The target was a DUF2188 domain-containing protein from Verrucomicrobiota.

Target sequence: MDHTTDKIHVMPEDGRWDVEDQDGALLTRDSDKEAAIARARDLARERGLQTVVLHDGDGVTEEIVVET

Starting minibinder sequence: EFRHRMRISVFKGPDTIMIVFRIRGRRIYVEYVERDGNFLKLRHRNRTLRLRIEFISRTSAIAYIYDENGRLLIRALARFSLRTYAYLQALLQ

In silico complex, binder last:
């Protein structure tokens, strides 16, 4: 698998933030946005992944680079 | 009629356009690569997929997703927002 193309996604869902892999498998969930992002960065680091994608409710994404 | 139903969302990033399919509540995140005739070429991890859309309305369509060998993986009734409709139309032009 090419780790440079895998990403962890932070997606808003019904007042909470889902942290999912590329296939939508739920890795963790938090009601606090910044906590979800922090957790996503840790999960990406553990997996050797370089990117967390933060999705907003307006159809825009922000890419957060994670040290590998 | 249709074995599968899905929702399509389009997200714009600084360097990428991401298309998210939601089937039975499960999301699949793909990146838009380029238009290939009547198909949108997509990347999921290290796999290439092709999406063809037959619009029914501004919020619905029949979506066809193929693998890199041209094999049909999914034929589904797709729903989407007007914002997503506008993005899909723009990508297919």
């Amino acid at each position: 698998m090419d780790h440079t193309t895998d990403k962890i996604h932070v997606m808003p869902e019904d007042g909470r933030w889902d942290v999912e892999d590329q296939d939508g498998a739920l890795l963790t969930r938090d009601s606090d946005k910044e906590a979800a992002i922090a957790r996503a960065r840790d999960l990406a680091r553990e997996r050797g992944l370089q990117t967390v994608v933060l999705h907003d409710g307006d159809g825009v994404t922000e890419e957060i680079v994670v040290e590998t | 009629e249709f074995r599968h139903r899905m929702r399509i969302s389009v997200f714009k990033g600084p360097d990428t356009i991401m298309i998210v399919f939601r089937i039975r509540g499960r999301r699949i995140y793909v990146e838009y690569v380029e238009r290939d005739g009547n198909f949108l070429k997509l990347r999921h991890r290290n796999r290439t997929l092709r999406l063809r859309i037959e619009f029914i309305s501004r919020t619905s369509a029949i979506a066809y997703i193929y693998d890199e060998n041209g094999r049909l993986l999914i034929r589904a009734l797709a729903r989407f927002s007007l914002r997503t409709y506008a993005y899909l139309q723009a990508l297919l032009q």

All structures and changes in binding described here were predicted by computation, and none was measured.

## Trial 1

The starting design, as the first parent, received R26→L, Y29→T and R83→H. Binder Y29 lay against target H9, M11 and H55 and hydrogen-bonded to E20 and Q22. The arginines bonded to the target backbone, R26 at D23 and G24, and R83 at D58.

Relative to the parent, the substitutions made the predicted interaction much weaker. No reliable pose emerged, but threonine was plausibly too small to replace the tyrosine ring.

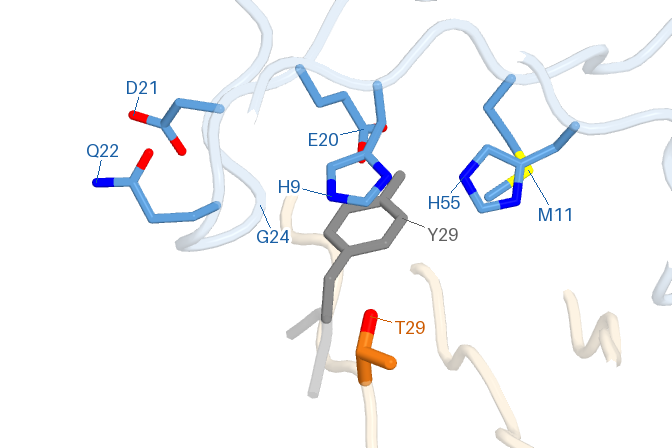
Binder Y29→T near target H9, M11, E20 and H55, with the old side chain gray, the new one orange and target residues blue. Dashes in these pictures mark polar contacts in a single prediction; some don't hold up in repeat predictions, and the text doesn't count them.

## Trial 2

This trial combined R22→K, R26→V and R45→K. Binder R22 formed a salt bridge with target E13, as did R45 with target D6 and D23, while R26 contacted target D23 through A25.

Incorporating them reduced predicted affinity. The lysines kept the bridges to target E13 and D23 but not D6, and V26 only grazed D23. The lost bridge or R26's lost hydrogen bonds may have been responsible.

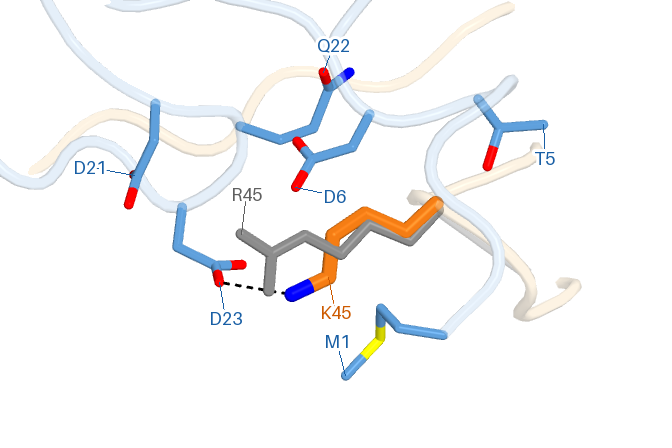
Binder R45→K beside target T5, D6, Q22 and D23.

## Trial 3

R27→M, I28→Q and Y29→N altered the binder's third strand. R27 formed salt bridges with target E13, D18 and E20, I28 brushed target Q22, and Y29 covered target H9, M11 and H55.

For this binder, the set greatly hindered modelled binding. The variant could not be placed with confidence, probably because charge pairing and aromatic packing were removed together.

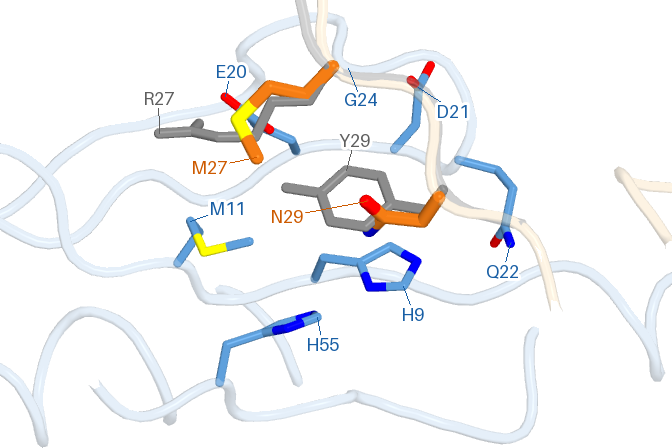
Binder R27→M and Y29→N, overlaid on the parent's pose, near target H9, M11, E20 and Q22.

## Trial 4

The substitutions were F11→I, Y29→E and E31→Y. Binder F11, on the first strand, rested on target M11, H55, G59 and T61. Y29 hydrogen-bonded to target E20, and E31 paired with target K7.

Against the target, they made for a far worse predicted binder. Its pose was uncertain, but two packing rings were gone, and a glutamate at position 29 might have repelled target E20.

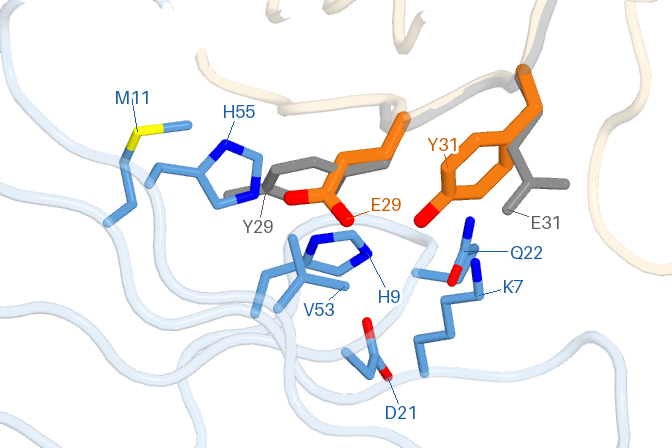
Binder Y29→E and E31→Y, overlaid on the parent's pose, near target K7, H9, M11 and H55.

## Trial 5

M18→Y, R22→K and V30→A were made together. On the second strand, binder M18 touched target H9 and R22 paired with target E13. V30 had no persistent target contact.

The predicted interaction was stronger than the parent's, and this variant became the new parent. Y18 hydrogen-bonded to target K7 and E63 and packed against K7, H9, V53, H55 and T61. Binder K22 kept the salt bridge, and A30 made no lasting contact. The tyrosine, a broad ring with a polar tip, was the likeliest contributor, although it was not tested alone.

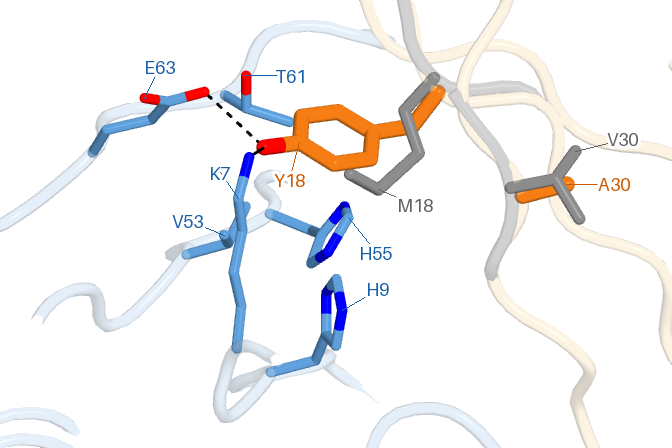
Binder M18→Y and V30→A with target K7, H9, V53, H55, T61 and E63.

## Trial 6

The parent received V10→I, H44→Y and A78→V. Binder V10 grazed target G59, H44 hydrogen-bonded to target D23 and the Q22 backbone, and A78 had no regular target contact.

Incorporating these lowered computed affinity. Y44 kept only the bond to target D23, while binder Y18 lost target H55 and R27 lost target D18. Extra bulk at position 44 or 78 may have shifted the fit.

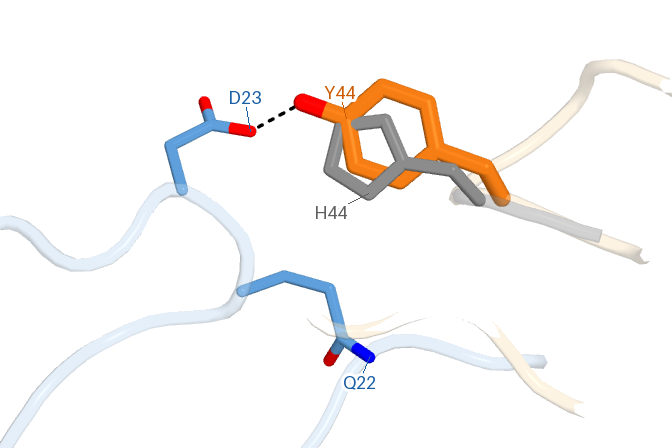
Binder H44→Y beside target Q22 and D23.

## Trial 7

This trial introduced R27→K, I28→V and N46→M. Binder R27 bridged target E13, D18 and E20, I28 leaned on target D23, and N46 skimmed target T5.

For this binder, the combination severely hindered predicted binding. K27 reached target E13 and E20 but not D18, V28 lost its packing, and M46 met target D2. Binder R26 and Y18 also lost contacts. Lysine probably could not span the acidic cluster as arginine's wider guanidinium group had.

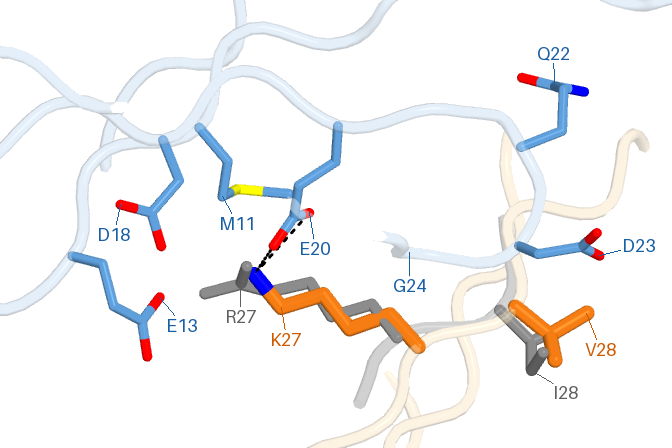
Binder R27→K and I28→V near target E13, D18, E20 and D23.

## Trial 8

V10→I was combined with F11→D and Y29→R. Binder V10 lay at the edge of target G59, while F11 and Y29 both contacted target M11 and H55.

The result was a much poorer predicted binder, with no dependable pose. Placing charged groups where two rings had covered the target was probably costly.

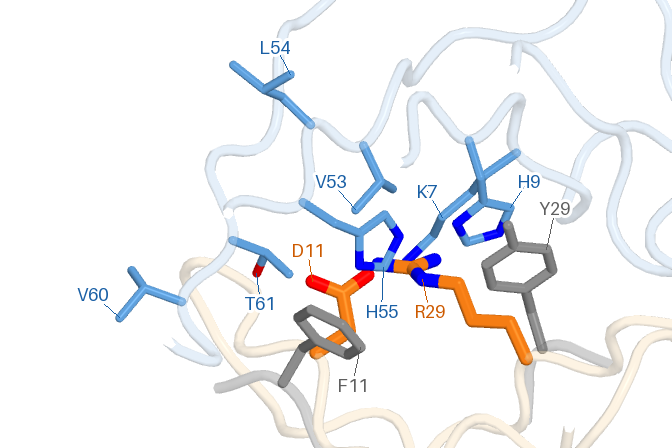
Binder Y29→R and F11→D, overlaid on the parent's pose, near target H9, V53, H55 and T61.

## Trial 9

The substitutions were V10→I, I28→L and R83→K. Binder V10 grazed target G59, I28 touched target D23, and the helix residue R83 lay against target D58 and bonded to its backbone.

Relative to the parent, the predicted interaction was neither appreciably stronger nor weaker, and the parent was retained. I10, L28 and K83 made only glancing contact with target G59, Q22 and D58, respectively. The contacts given up therefore appeared dispensable.

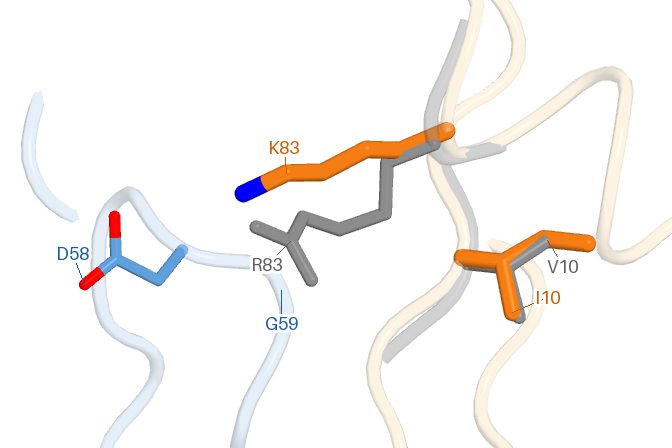
Binder R83→K and V10→I beside target D58 and G59.

## Trial 10

P14→I, Y29→W and R83→K were tested together. Binder P14 brushed target T61, Y29 sat against target H9, M11, E20, Q22 and H55, and R83 contacted target D58.

Incorporating them sharply reduced modelled affinity. W29 kept the hydrogen bonds but no longer packed against target M11 or E20. I14 made no steady contact, K83 still bonded to target D58, and binder Y18 lost target H55 and T61. The larger indole may have disturbed neighbouring packing, suggesting that aromatic character alone was insufficient.

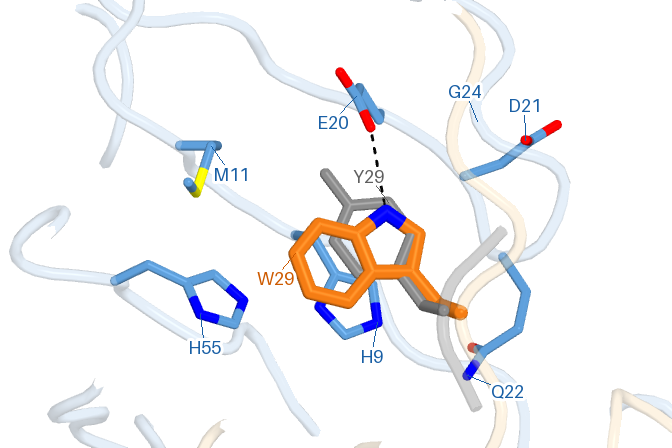
Binder Y29→W among target H9, M11, E20, Q22 and H55.

## Trial 11

This trial combined F11→V, Y29→R and R45→G. The two binder rings shared target M11 and H55, and the loop residue R45 paired with target D6 and D23.

For this binder, the substitutions strongly impaired predicted binding and left the pose unresolved. Valine offered less surface, arginine lacked a ring and glycine could form no salt bridge, so each might have contributed.

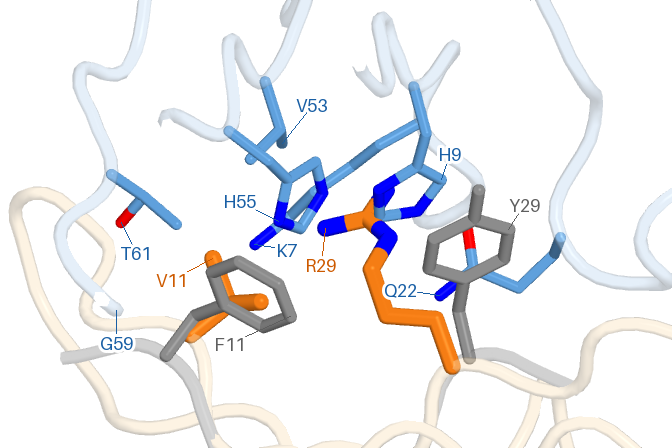
Binder Y29→R and F11→V, overlaid on the parent's pose, near target H9, Q22, H55 and T61.

## Trial 12

The parent received Y18→H, R27→L and R45→K. Binder Y18 bonded to target K7 and E63, R27 to target E13, D18 and E20, and R45 to target D6 and D23.

Against the target, these made for a far worse binder in the prediction, and no trustworthy complex was obtained. Leucine could not pair with the acidic cluster, and histidine may have lacked tyrosine's reach.

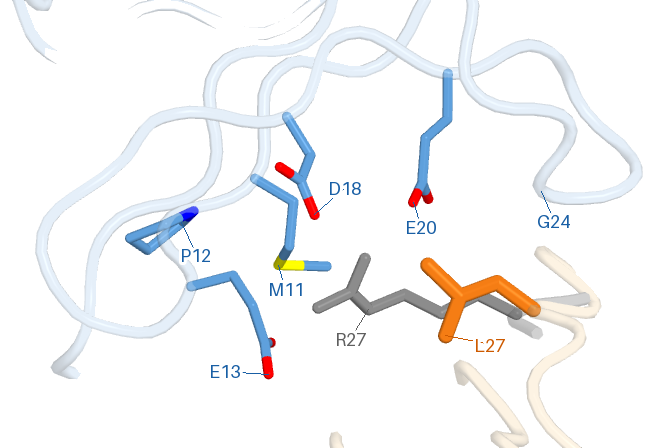
Binder R27→L, overlaid on the parent's pose, near target M11, E13, D18 and E20.

## Trial 13

The substitutions were V10→L, Y29→I and E31→D. Binder V10 skimmed target G59, Y29 bonded to target E20 and Q22, and E31 paired with target K7.

Compared with the parent, the computed interaction was much weaker. New contacts could not be assigned, but isoleucine lacked both ring and hydroxyl, and the shorter aspartate might have missed target K7.

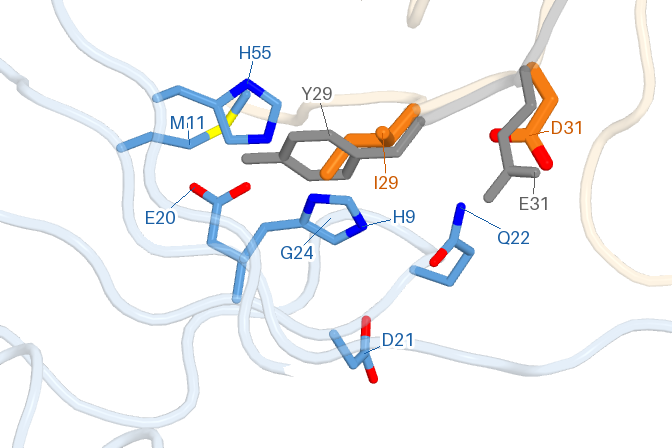
Binder Y29→I and E31→D with target H9, M11, E20, Q22 and H55.

## Trial 14

K22→A was combined with Y29→L and E31→D. Binder K22 and E31 formed salt bridges with target E13 and K7, respectively, and Y29 covered target H9, M11 and H55.

Incorporating the set greatly lowered expected affinity, and the binding geometry was uncertain. Hydrophobicity alone apparently did not replace tyrosine, although disrupted salt bridges could also have mattered.

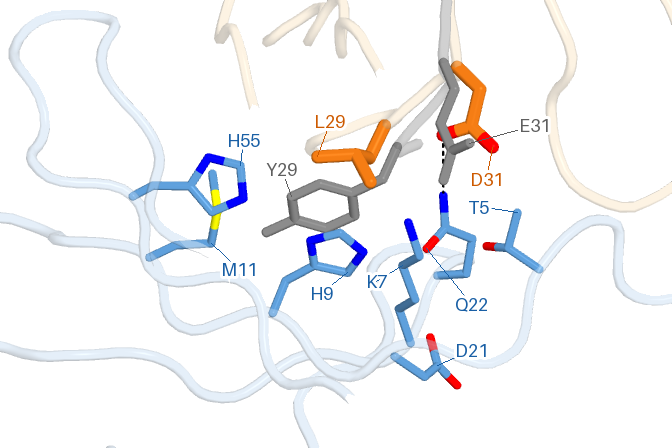
Binder Y29→L and E31→D with target K7, H9, M11, Q22 and H55.

## Trial 15

This trial introduced D15→K, I28→L and R83→I. The binder loop residue D15 had no persistent target contact, I28 touched target D23, and R83 contacted target D58.

For this binder, the substitutions helped predicted binding, and the variant became the parent. I83 packed against target D58 without a hydrogen bond, while binder F11 gained target V60 and Y87 gained target G59. L28, also present in the neutral trial 9, only grazed target Q22. Isoleucine may have let the helix settle closer. K15 made no steady contact, though its charge might have suited the acidic target.

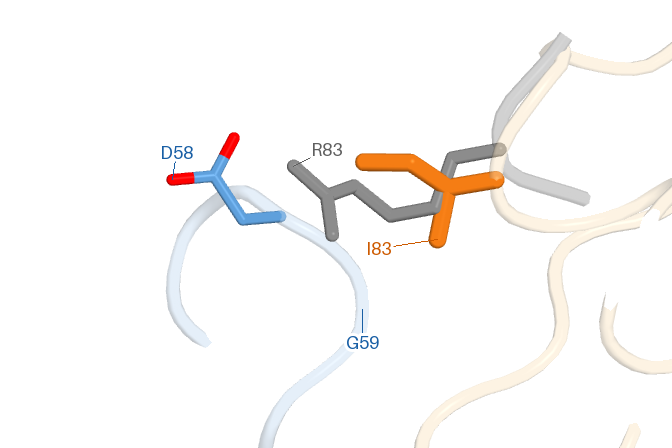
Binder R83→I beside target D58 and G59.

## Trial 16

The parent received V20→W, H44→Y and I83→R. Binder V20 rested on target M11, H44 bonded to target Q22 and D23, and I83 lay against target D58.

Against the target, these made for a much worse modelled binder. W20 still touched target M11, Y44 lost the bond to target Q22, and R83 regained the one to target D58. Binder F11 lost target M11 and V60, and Y18 lost target H55, as it had alongside Y44 in trial 6. Tryptophan may have crowded F11, but its effect was not isolated.

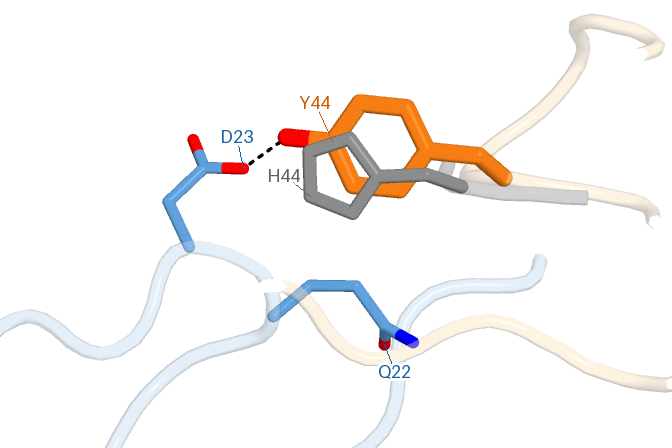
Binder H44→Y next to target Q22 and D23.

## Resulting design

The best design came from trial 15 and carried D15→K, M18→Y, R22→K, I28→L, V30→A and R83→I. It was predicted to bind far better than the starting design, with a confidently modelled interface.

Final sequence: EFRHRMRISVFKGPKTIYIVFKIRGRRLYAEYVERDGNFLKLRHRNRTLRLRIEFISRTSAIAYIYDENGRLLIRALARFSLITYAYLQALLQ

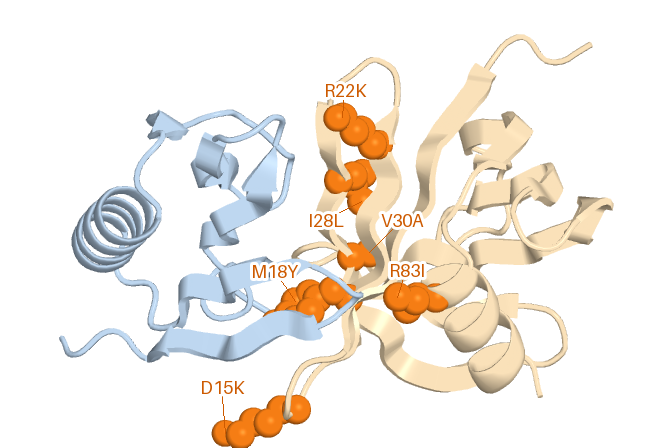
The final complex, with the target pale blue, the binder pale orange and side chains that differ from the start as orange spheres.

The predictions favored an aromatic centre of binder F11, Y18 and Y29 over target H9, M11 and H55, with the tyrosines hydrogen-bonding to target K7, E63 and E20. Backbone hydrogen bonds aligned the strands, joining binder K12 to target G59 and T61, and binder R27 and Y29 to target G24 and Q22.

Around this centre they favored complementary charges: arginine at binder position 27 for target E13, D18 and E20, arginine at 45 for target D6 and D23, a basic residue at 22 for target E13, and glutamate at 31 for target K7. Binder R26 and H44 supplied hydrogen bonds to the target backbone, whereas position 83 accepted nonpolar packing.

The predictions disfavored every variant that replaced binder F11, R27 or Y29, even Y29 with tryptophan or R27 with lysine, and those that added bulk at position 20 or 44. Because substitutions always came in groups, these preferences for single positions remained inferences.